The target was VapC, a bacterial ribonuclease of the kind found in toxin–antitoxin systems. Its binding site was largely helical, mixing hydrophobic and charged side chains, and the binder was a 73-residue helical miniprotein.

Target sequence: MTAFVLDVSVTMAWCFEDESTDATWRLLDQLATDTALVPTIWAPEVANVLLVAERRRRLDRAQSRAFTARLLSLPIVVEGATRGHVLRTVLTLGRETGLAAYDAIYLDLAIRHDLPLATLDRSMRAAARKSRTRVLPS

Starting binder: LSEEEERRIRLRRRLEILKIKADRLSFSLGGDARAKVAAEAPRLGERFDAATTADEEERVVEEFSRAIEEVFR

Modelled complex:
């Protein structure tokens, strides 16, 4: 069963000690039985956060490799969108919500599947609530 | 998939989740707690991989879970 659409902010809370809470750990625990859904931009965004963190010496390359290997072992399913869908529907959603396109892609995916959006980002949480999309952690 | 195959898949996922939690403990805790988690996690992973039954896999996952819980207590 698919539990939620997974944003980068929740993903990285599993990596960095100072970003994790009991609530974000409970979301990780759900992936023992359930599936997370992500857009194609999710993996490049995770990679970028790891590269920035390495440059700032928040973690080393061995730690990044371990984390990415573990993410690849979890039931995180990628769903792409057509360029037409992105350039029309997602763009419109971005205008309506004030979200950047990359954030609107996550909200669009959650709306289309009638799934909660798992995010720590305040703007994404607010936009989801206005769209009557459940937000995790609540 | 059979019930046993589904169970073993879920146990693998629990193991990987526990490895994520153990990595975090290793980064943030020093001394005996960190050393204990760092030493046990690879051995538990090897025992899981060597297991031939879901019951054996589950015992490894439960042992790992308890080891992590003890660090938080």
């Amino acid at each position: 069963m698919t539990a939620f659409v997974l944003d980068v902010s929740v993903t990285m809370a599993w990596c960095f000690e100072d970003e994790s809470t009991d609530a974000t750990w409970r979301l990780l625990d759900q992936l023992a039985t359930d599936t997370a859904l992500v857009p194609t931009i999710w993996a490049p965004e995770v990679a970028n956060v790891l590269l920035v963190a390495e440059r700032r010496r928040r973690l080393d390359r061995a730690q990044s490799r371990a984390f990415t290997a573990r993410l690849l072992s979890l039931p995180i399913v990628v769903e792409g969108a057509t360029r037409g869908h992105v350039l029309r529907t997602v763009l419109t959603l971005g205008r309506e919500t004030g979200l950047a396109a990359y954030d609107a892609i996550y909200l669009d995916l959650a709306i289309r599947h009638d799934l909660p959006l798992a995010t720590l980002d305040r703007s994404m949480r607010a936009a989801a609530r206005k769209s009557r999309t459940r937000v995790l952690p609540s | 998939l059979s019930e046993e195959e589904e169970r073993r898949i879920r146990l693998r996922r629990r193991l990987e989740i526990l490895k994520i939690k153990a990595d975090r403990l290793s980064f943030s805790l020093g001394g005996d707690a960190r050393a204990k988690v760092a030493a046990e996690a690879p051995r538990l992973g090897e025992r899981f991989d060597a297991a031939t039954t879901a019951d054996e896999e589950e015992r490894v996952v439960e042992e790992f879970s308890r080891a992590i819980e003890e660090v938080f207590r």

Nothing was measured in the lab: every structure and outcome here was computed. Each variant was built on the best design so far, called the reference, and compared with it. Changed residues always belong to the binder.

The first variant was Ile20Leu + Asp49Glu. Ile20, on the binder's first helix, lay against the target's Trp14, Trp25, Leu28 and Arg70, while Asp49, on the second helix, had no lasting target contact. Predicted binding was essentially unchanged, so the reference stayed. Leu20 kept those neighbours except Trp25, and Glu49 made no steady contact, suggesting that either branched hydrophobic side chain suited position 20.

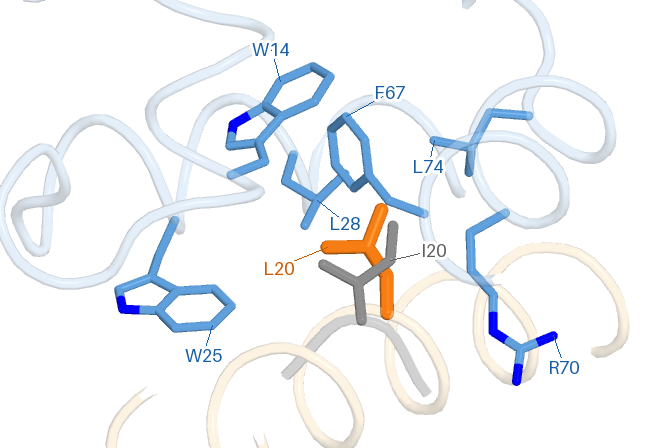
Ile20Leu, with the old side chain in gray, the new one in orange, and target residues including Trp14, Trp25 and Leu28 in blue. Throughout, dashed lines are the polar contacts of just the one model drawn; the text counts only contacts that most of the models share.

Ile20Met + Asp23Gly altered the same isoleucine and an aspartate that formed a salt bridge with the target's Arg70. This too left predicted binding about level, and was not kept. Met20 traded the target's Trp25 for Phe67, and Gly23 lost the bridge. Either that bridge was dispensable or methionine made up for it.

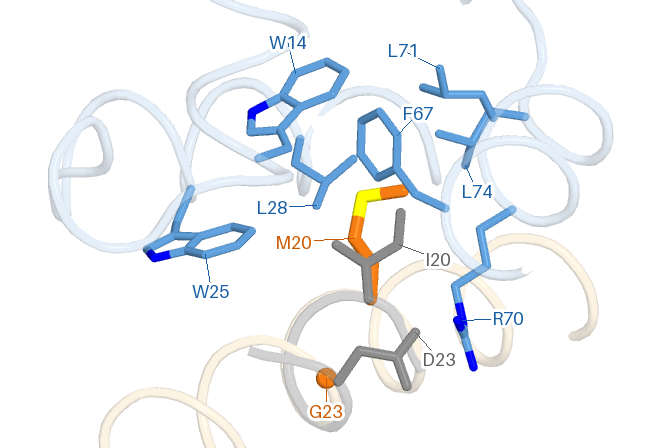
Ile20Met + Asp23Gly beside the target's Trp14, Leu28, Phe67 and Arg70.

Next came Arg13Met + Glu16Asp. Arg13 rested on the target's Ala32 and Pro75, and Glu16 paired with its Arg70 and touched Ser73. The pair was predicted to weaken binding greatly. No reliable complex emerged, so shortened reach at either position is only a possible explanation.

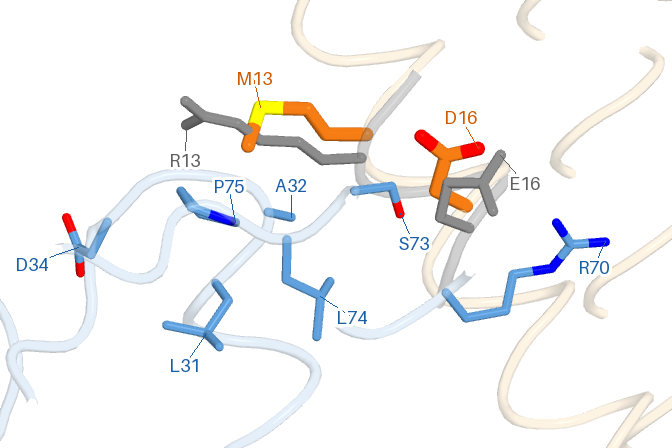
Arg13Met + Glu16Asp near the target's Ala32, Arg70, Ser73 and Pro75.

Glu16Tyr + Ile17Val replaced that glutamate and an isoleucine nestled against the target's Leu28, Ala32 and Leu74. Predicted binding fell sharply, and the binder's placement became uncertain. Valine may have underfilled the hydrophobic patch, or tyrosine may have fitted poorly.

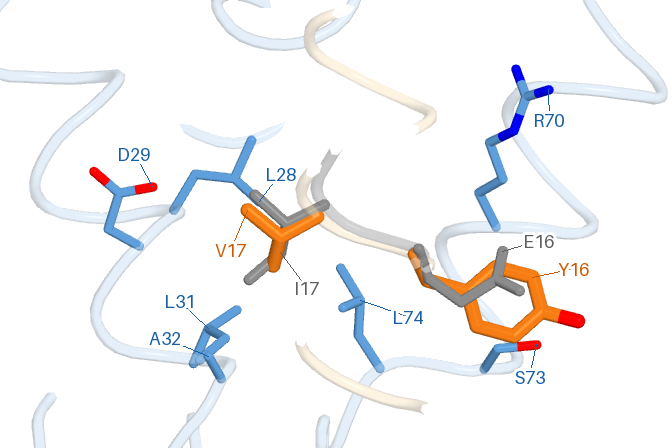
Glu16Tyr + Ile17Val with the target's Leu28, Ala32, Arg70 and Leu74.

In Phe27Trp + Leu44Phe, the old Phe27 touched the target's Gln63, and Leu44, on the second helix, had no steady partner on the target. The variant was predicted to strengthen binding and became the reference. Trp27 still met Gln63, and Phe44 stayed out of contact. The binder's Arg34 gained a salt bridge to the target's Glu17, while its Arg24 lost a hydrogen bond to that residue's backbone. The larger ring may have covered more surface, though Phe44 could have helped from within the binder.

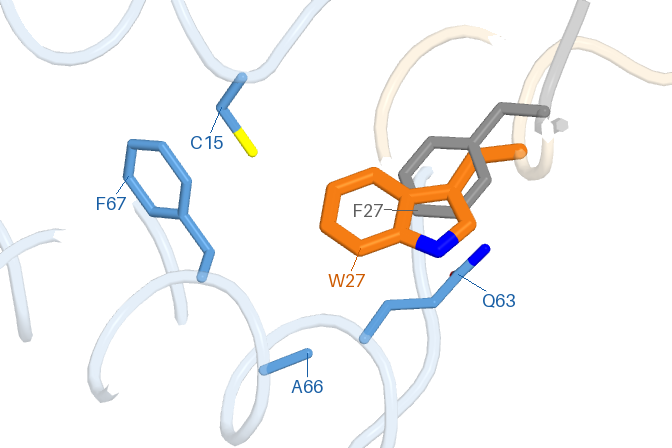
Phe27Trp beside the target's Gln63, Ala66 and Phe67.

Asp23His, on its own, replaced the aspartate paired with the target's Arg70. It was predicted to weaken binding. His23 touched the target's Gln63 instead, and the binder's Ser28 lost its hydrogen bond to the target's Glu17. Since glycine had been tolerated here alongside Met20, the cost may have come from accommodating a ring as well as from losing the charge.

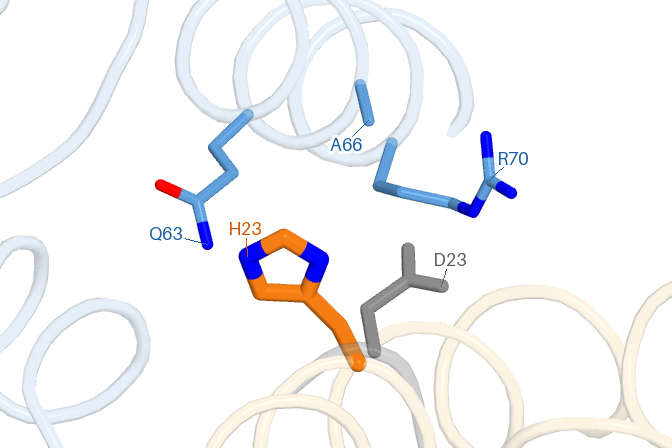
Asp23His among the target's Gln63, Ala66 and Arg70.

Glu16Tyr + Ile17Asn again changed the glutamate bridging to the target's Arg70, along with the isoleucine, which now lay on its Leu28, Asp29, Leu31 and Ala32. A large weakening was predicted, with no dependable binding arrangement. A polar amide would plausibly suit that greasy patch badly, but the tyrosine could also have been responsible.

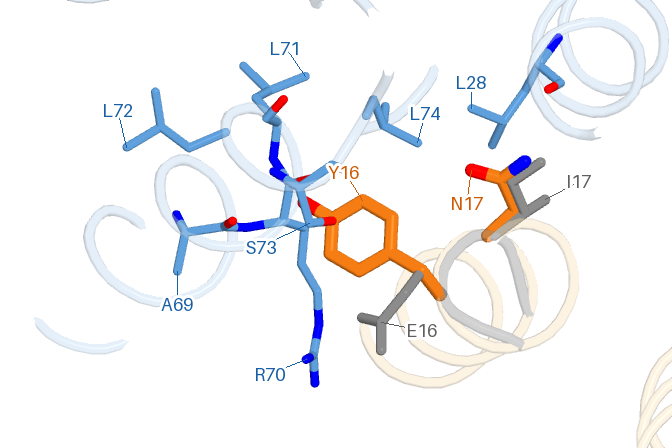
Glu16Tyr + Ile17Asn laid onto the earlier design's pose, near the target's Leu28, Arg70 and Leu74.

Arg10Lys + Ile17Tyr + Arg34Gly + Phe72Tyr spanned all three helices. Besides Ile17 on its patch, Arg10 grazed the target's Ala32 and Thr33, Arg34 paired with its Glu17, and Phe72 leaned on its Trp25. Binding was predicted to be far weaker. The complex could not be modelled with confidence, leaving crowding at position 17 and the lost bridge among several suspects.

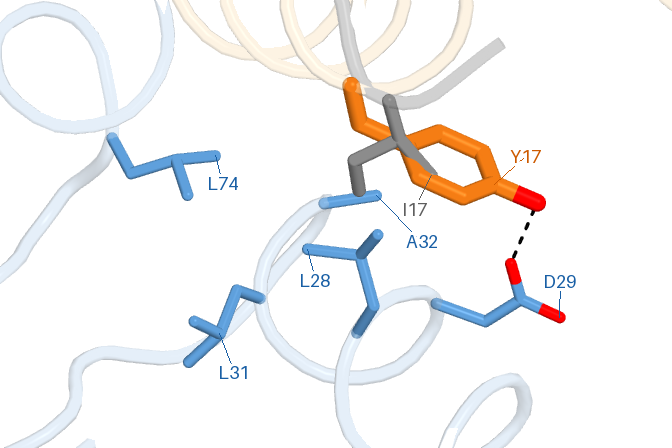
Ile17Tyr with the target's Leu28, Leu31 and Ala32.

Ile17Leu + Lys19Glu changed the same isoleucine and a lysine lying against the target's like-charged Arg70. The changes were predicted to weaken binding severely, and gave no trustworthy pose. Glutamate should complement arginine, so the patch may have needed isoleucine's particular shape, although neither change was tested alone.

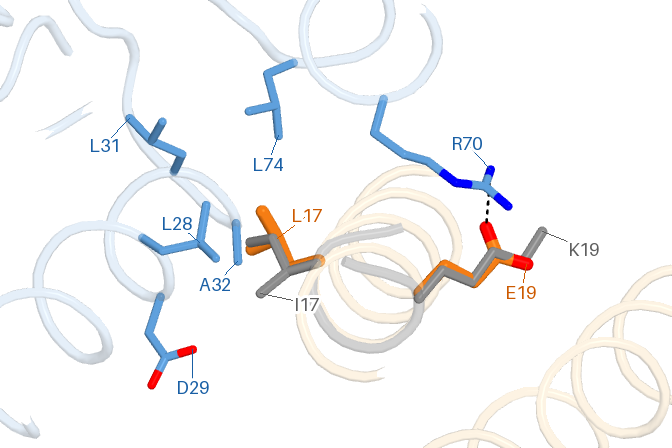
Ile17Leu + Lys19Glu near the target's Leu28, Ala32 and Arg70.

Glu16His + Ile20Leu followed. Glu16 still bridged to the target's Arg70, and Ile20 touched its Leu28, Arg70 and Leu74. Predicted binding strengthened, and both changes were carried forward. His16 gave up the bridge and settled against the target's Ser73, while Leu20 reached its Trp14 and Trp25 and retained Leu28 and Arg70. Leucine's earlier neutral showing hints that histidine mattered, but the background had changed since then.

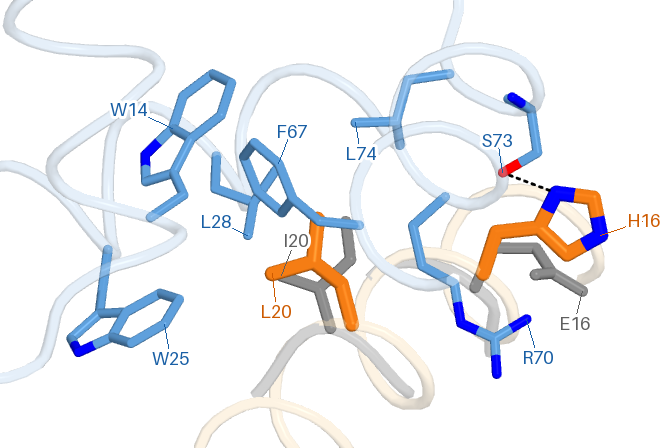
Glu16His + Ile20Leu with the target's Trp14, Trp25, Arg70 and Ser73.

Lys19Gln singly changed the lysine next to the target's Arg70. It was predicted to strengthen binding and joined the reference. Gln19 stayed against Arg70 and hydrogen-bonded to it, although the binder's Leu20 slipped off the target's Leu28. Replacing a repelling positive charge with a neutral hydrogen-bond acceptor was the likely benefit.

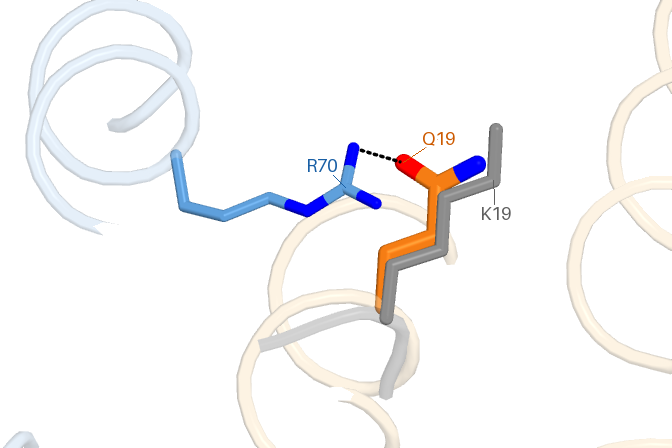
Lys19Gln beside the target's Arg70.

Gln19Gly + Leu20Phe altered that glutamine and the leucine resting on the target's Trp14, Trp25 and Arg70. Much weaker binding was predicted. Gly19 hydrogen-bonded to Arg70 through its backbone, and Phe20 left Trp25 but reached the target's Leu28, Phe67, Leu71 and Leu74. Meanwhile, the binder's His16 lost a hydrogen bond to the backbone of the target's Ser73. Broader contact was evidently not enough: the ring may have displaced the helix, or glycine may have destabilized it.

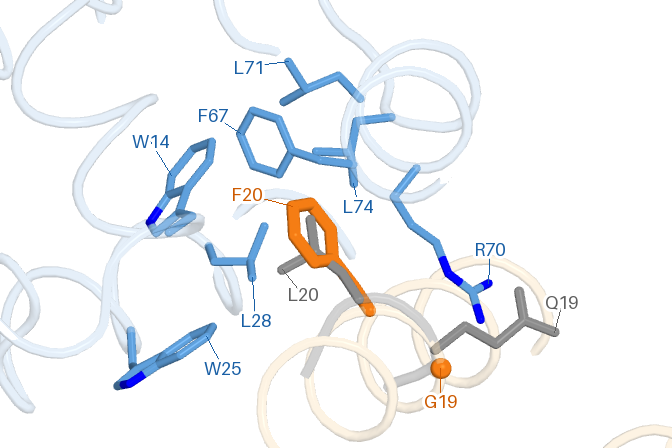
Gln19Gly + Leu20Phe among the target's Trp14, Phe67, Arg70 and Leu74.

Arg13Lys + Leu20Gly + Arg24Glu + Trp27Ile ran along the first helix. Arg13 and Leu20 sat as before, Arg24 touched the target's Cys15, Glu17 and Trp25 and hydrogen-bonded to its Ser20, and Trp27 covered its Gln63 and Phe67. Predicted binding dropped steeply, with no credible complex. Stripping out hydrophobic bulk and placing an acid near the target's Glu17 could both have hurt.

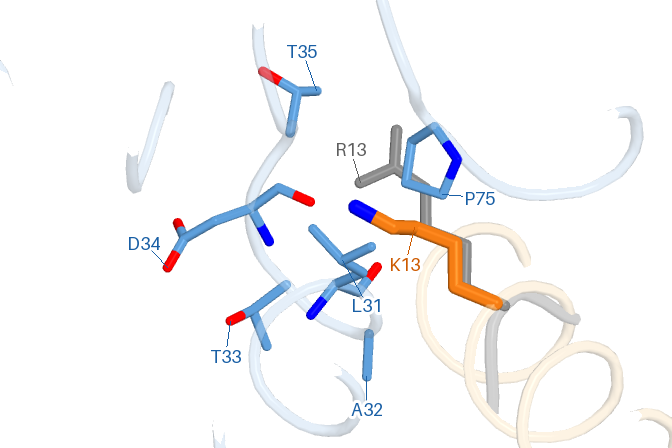
Arg13Lys laid onto the earlier design's pose, near the target's Ala32 and Pro75.

In Ser2Thr + Arg10Val + Glu40Arg + Arg43Asp, only Arg10 had a steady target contact, with Thr33; Ser2 lay near the chain's start and the others on the second helix. The set was predicted to strengthen binding and became the reference. Val10 touched both Ala32 and Thr33 on the target, while the other new residues made no lasting contact. The binder's Arg34 regained its bridge to the target's Glu17, and its Leu20 exchanged the target's Trp14 for Leu28. Valine may have suited those small neighbours, but the distant changes could share the credit.

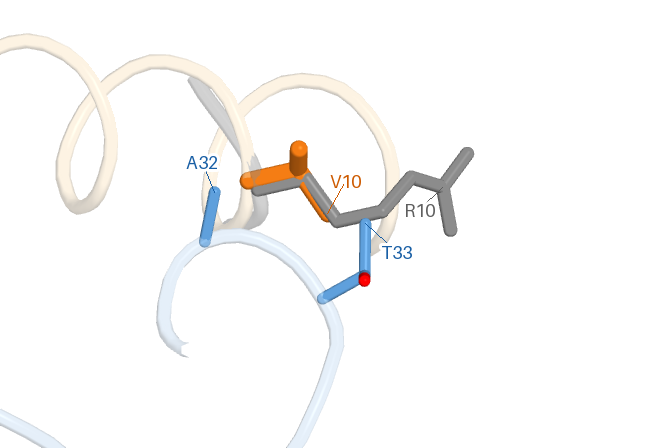
Arg10Val beside the target's Ala32 and Thr33.

Leu20Gln, alone, changed the leucine now lying on the target's Trp25, Leu28 and Arg70. It was predicted to weaken binding drastically, and the pose became unreliable. Glutamine is similar in size, so polarity in a hydrophobic spot was the probable cause.

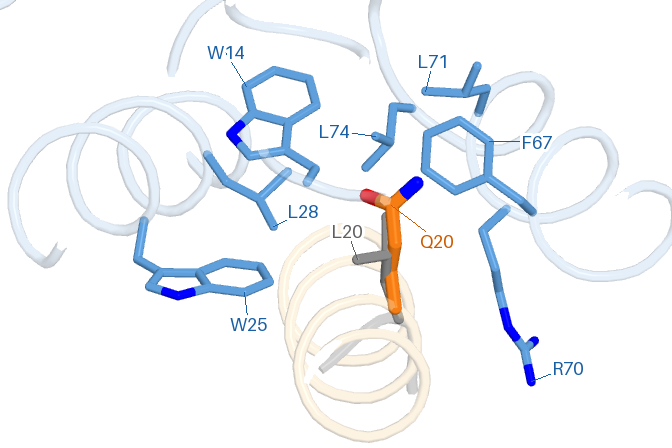
Leu20Gln laid onto the earlier design's pose, among the target's Trp14, Trp25 and Leu28.

Arg13Gln + Ile17Arg + Gln19Leu + Arg24Met changed the residues meeting the target's Pro75, Leu28, Arg70 and Glu17, respectively; Arg24 also now hydrogen-bonded to the backbone of its Trp14. The prediction was for far weaker binding, without a well-defined complex. A charge on the hydrophobic patch and the removal of side-chain hydrogen bonds were both plausible causes.

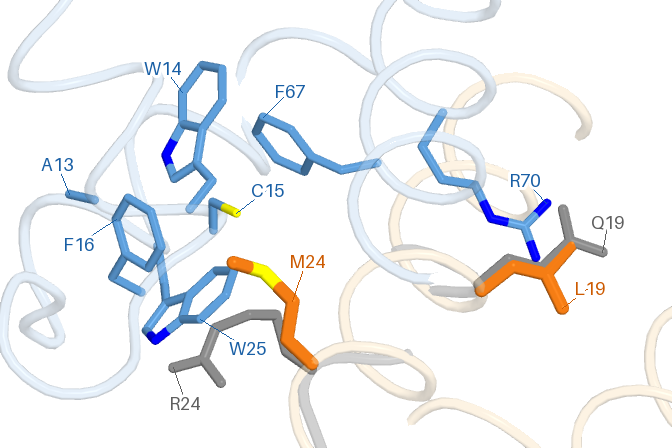
Gln19Leu + Arg24Met laid onto the earlier design's pose, near the target's Trp14, Trp25 and Arg70.

Ile17Phe + Asp23Glu + Arg24Phe + Phe72Met again changed Ile17 and Arg24, plus the aspartate paired with the target's Arg70 and the phenylalanine on its Trp25. Predicted binding weakened greatly, and no convincing pose was found. The new rings may have crowded the interface, and phenylalanine could not supply arginine's hydrogen bonding.

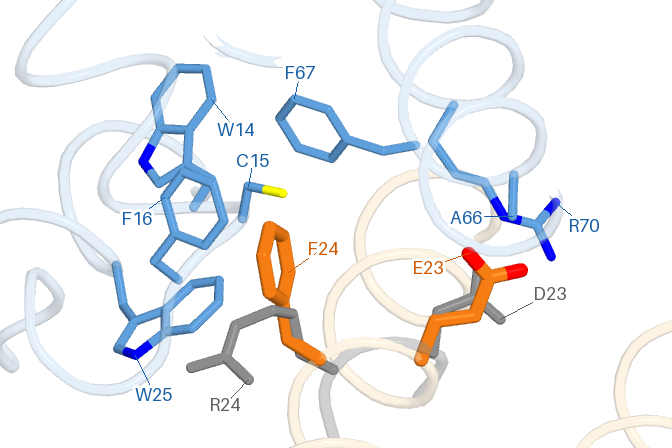
Asp23Glu + Arg24Phe laid onto the earlier design's pose, near the target's Trp14, Trp25 and Arg70.

Arg13Glu + Leu29Phe changed the arginine on the target's Ala32 and Pro75 and a loop leucine with no stable target contact. This was predicted to weaken binding markedly, leaving the placement unresolved. Glutamate might have been repelled by the target's nearby Asp34, though the loop change could also have disturbed the binder.

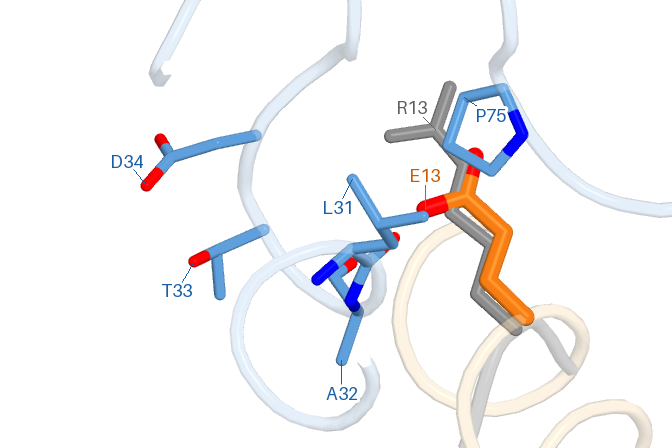
Arg13Glu laid onto the earlier design's pose, near the target's Ala32, Asp34 and Pro75.

The best design overall carried Ser2Thr + Arg10Val + Glu16His + Lys19Gln + Ile20Leu + Phe27Trp + Glu40Arg + Arg43Asp + Leu44Phe. Its interface was modelled with confidence, and it was predicted to bind far more strongly than the start.

Final binder: LTEEEERRIVLRRRLHILQLKADRLSWSLGGDARAKVAARAPDFGERFDAATTADEEERVVEEFSRAIEEVFR

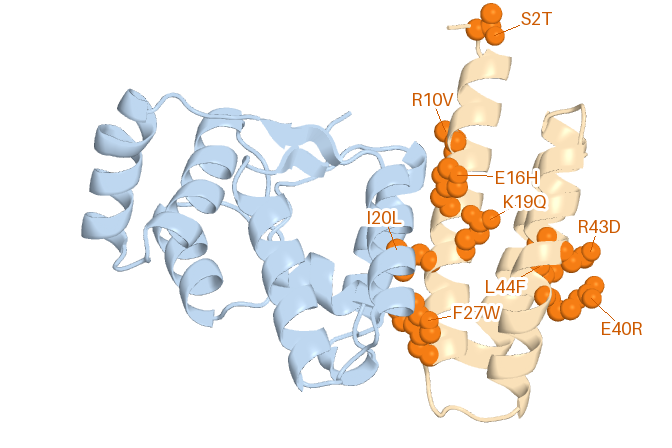
The final complex, with the target in pale blue, the binder in pale orange, and side chains that differ from the start as orange spheres.

For this target, the predictions favored a helix with medium-sized hydrophobic side chains at its centre: isoleucine at binder position 17 against the target's Leu28, Leu31 and Ala32, and leucine at 20 against its Trp25 and Leu28, where isoleucine and methionine also seemed tolerable. Around the target's Arg70 they favored neutral glutamine at 19 and aspartate at 23. Valine at 10, histidine at 16 and tryptophan at 27 belonged to improved variants, though none was tested alone. The final interface also used the binder's Lys21 and Arg34 to pair with the target's Asp29 and Glu17, and its Phe72 against the target's Trp25.

The predictions argued most directly against a polar residue at 20, histidine at 23 and a positive charge at 19. Every variant that replaced the binder's Arg13, Ile17 or Arg24 also fared far worse, but always with other changes present, so keeping these residues is the cautious choice rather than a demonstrated requirement.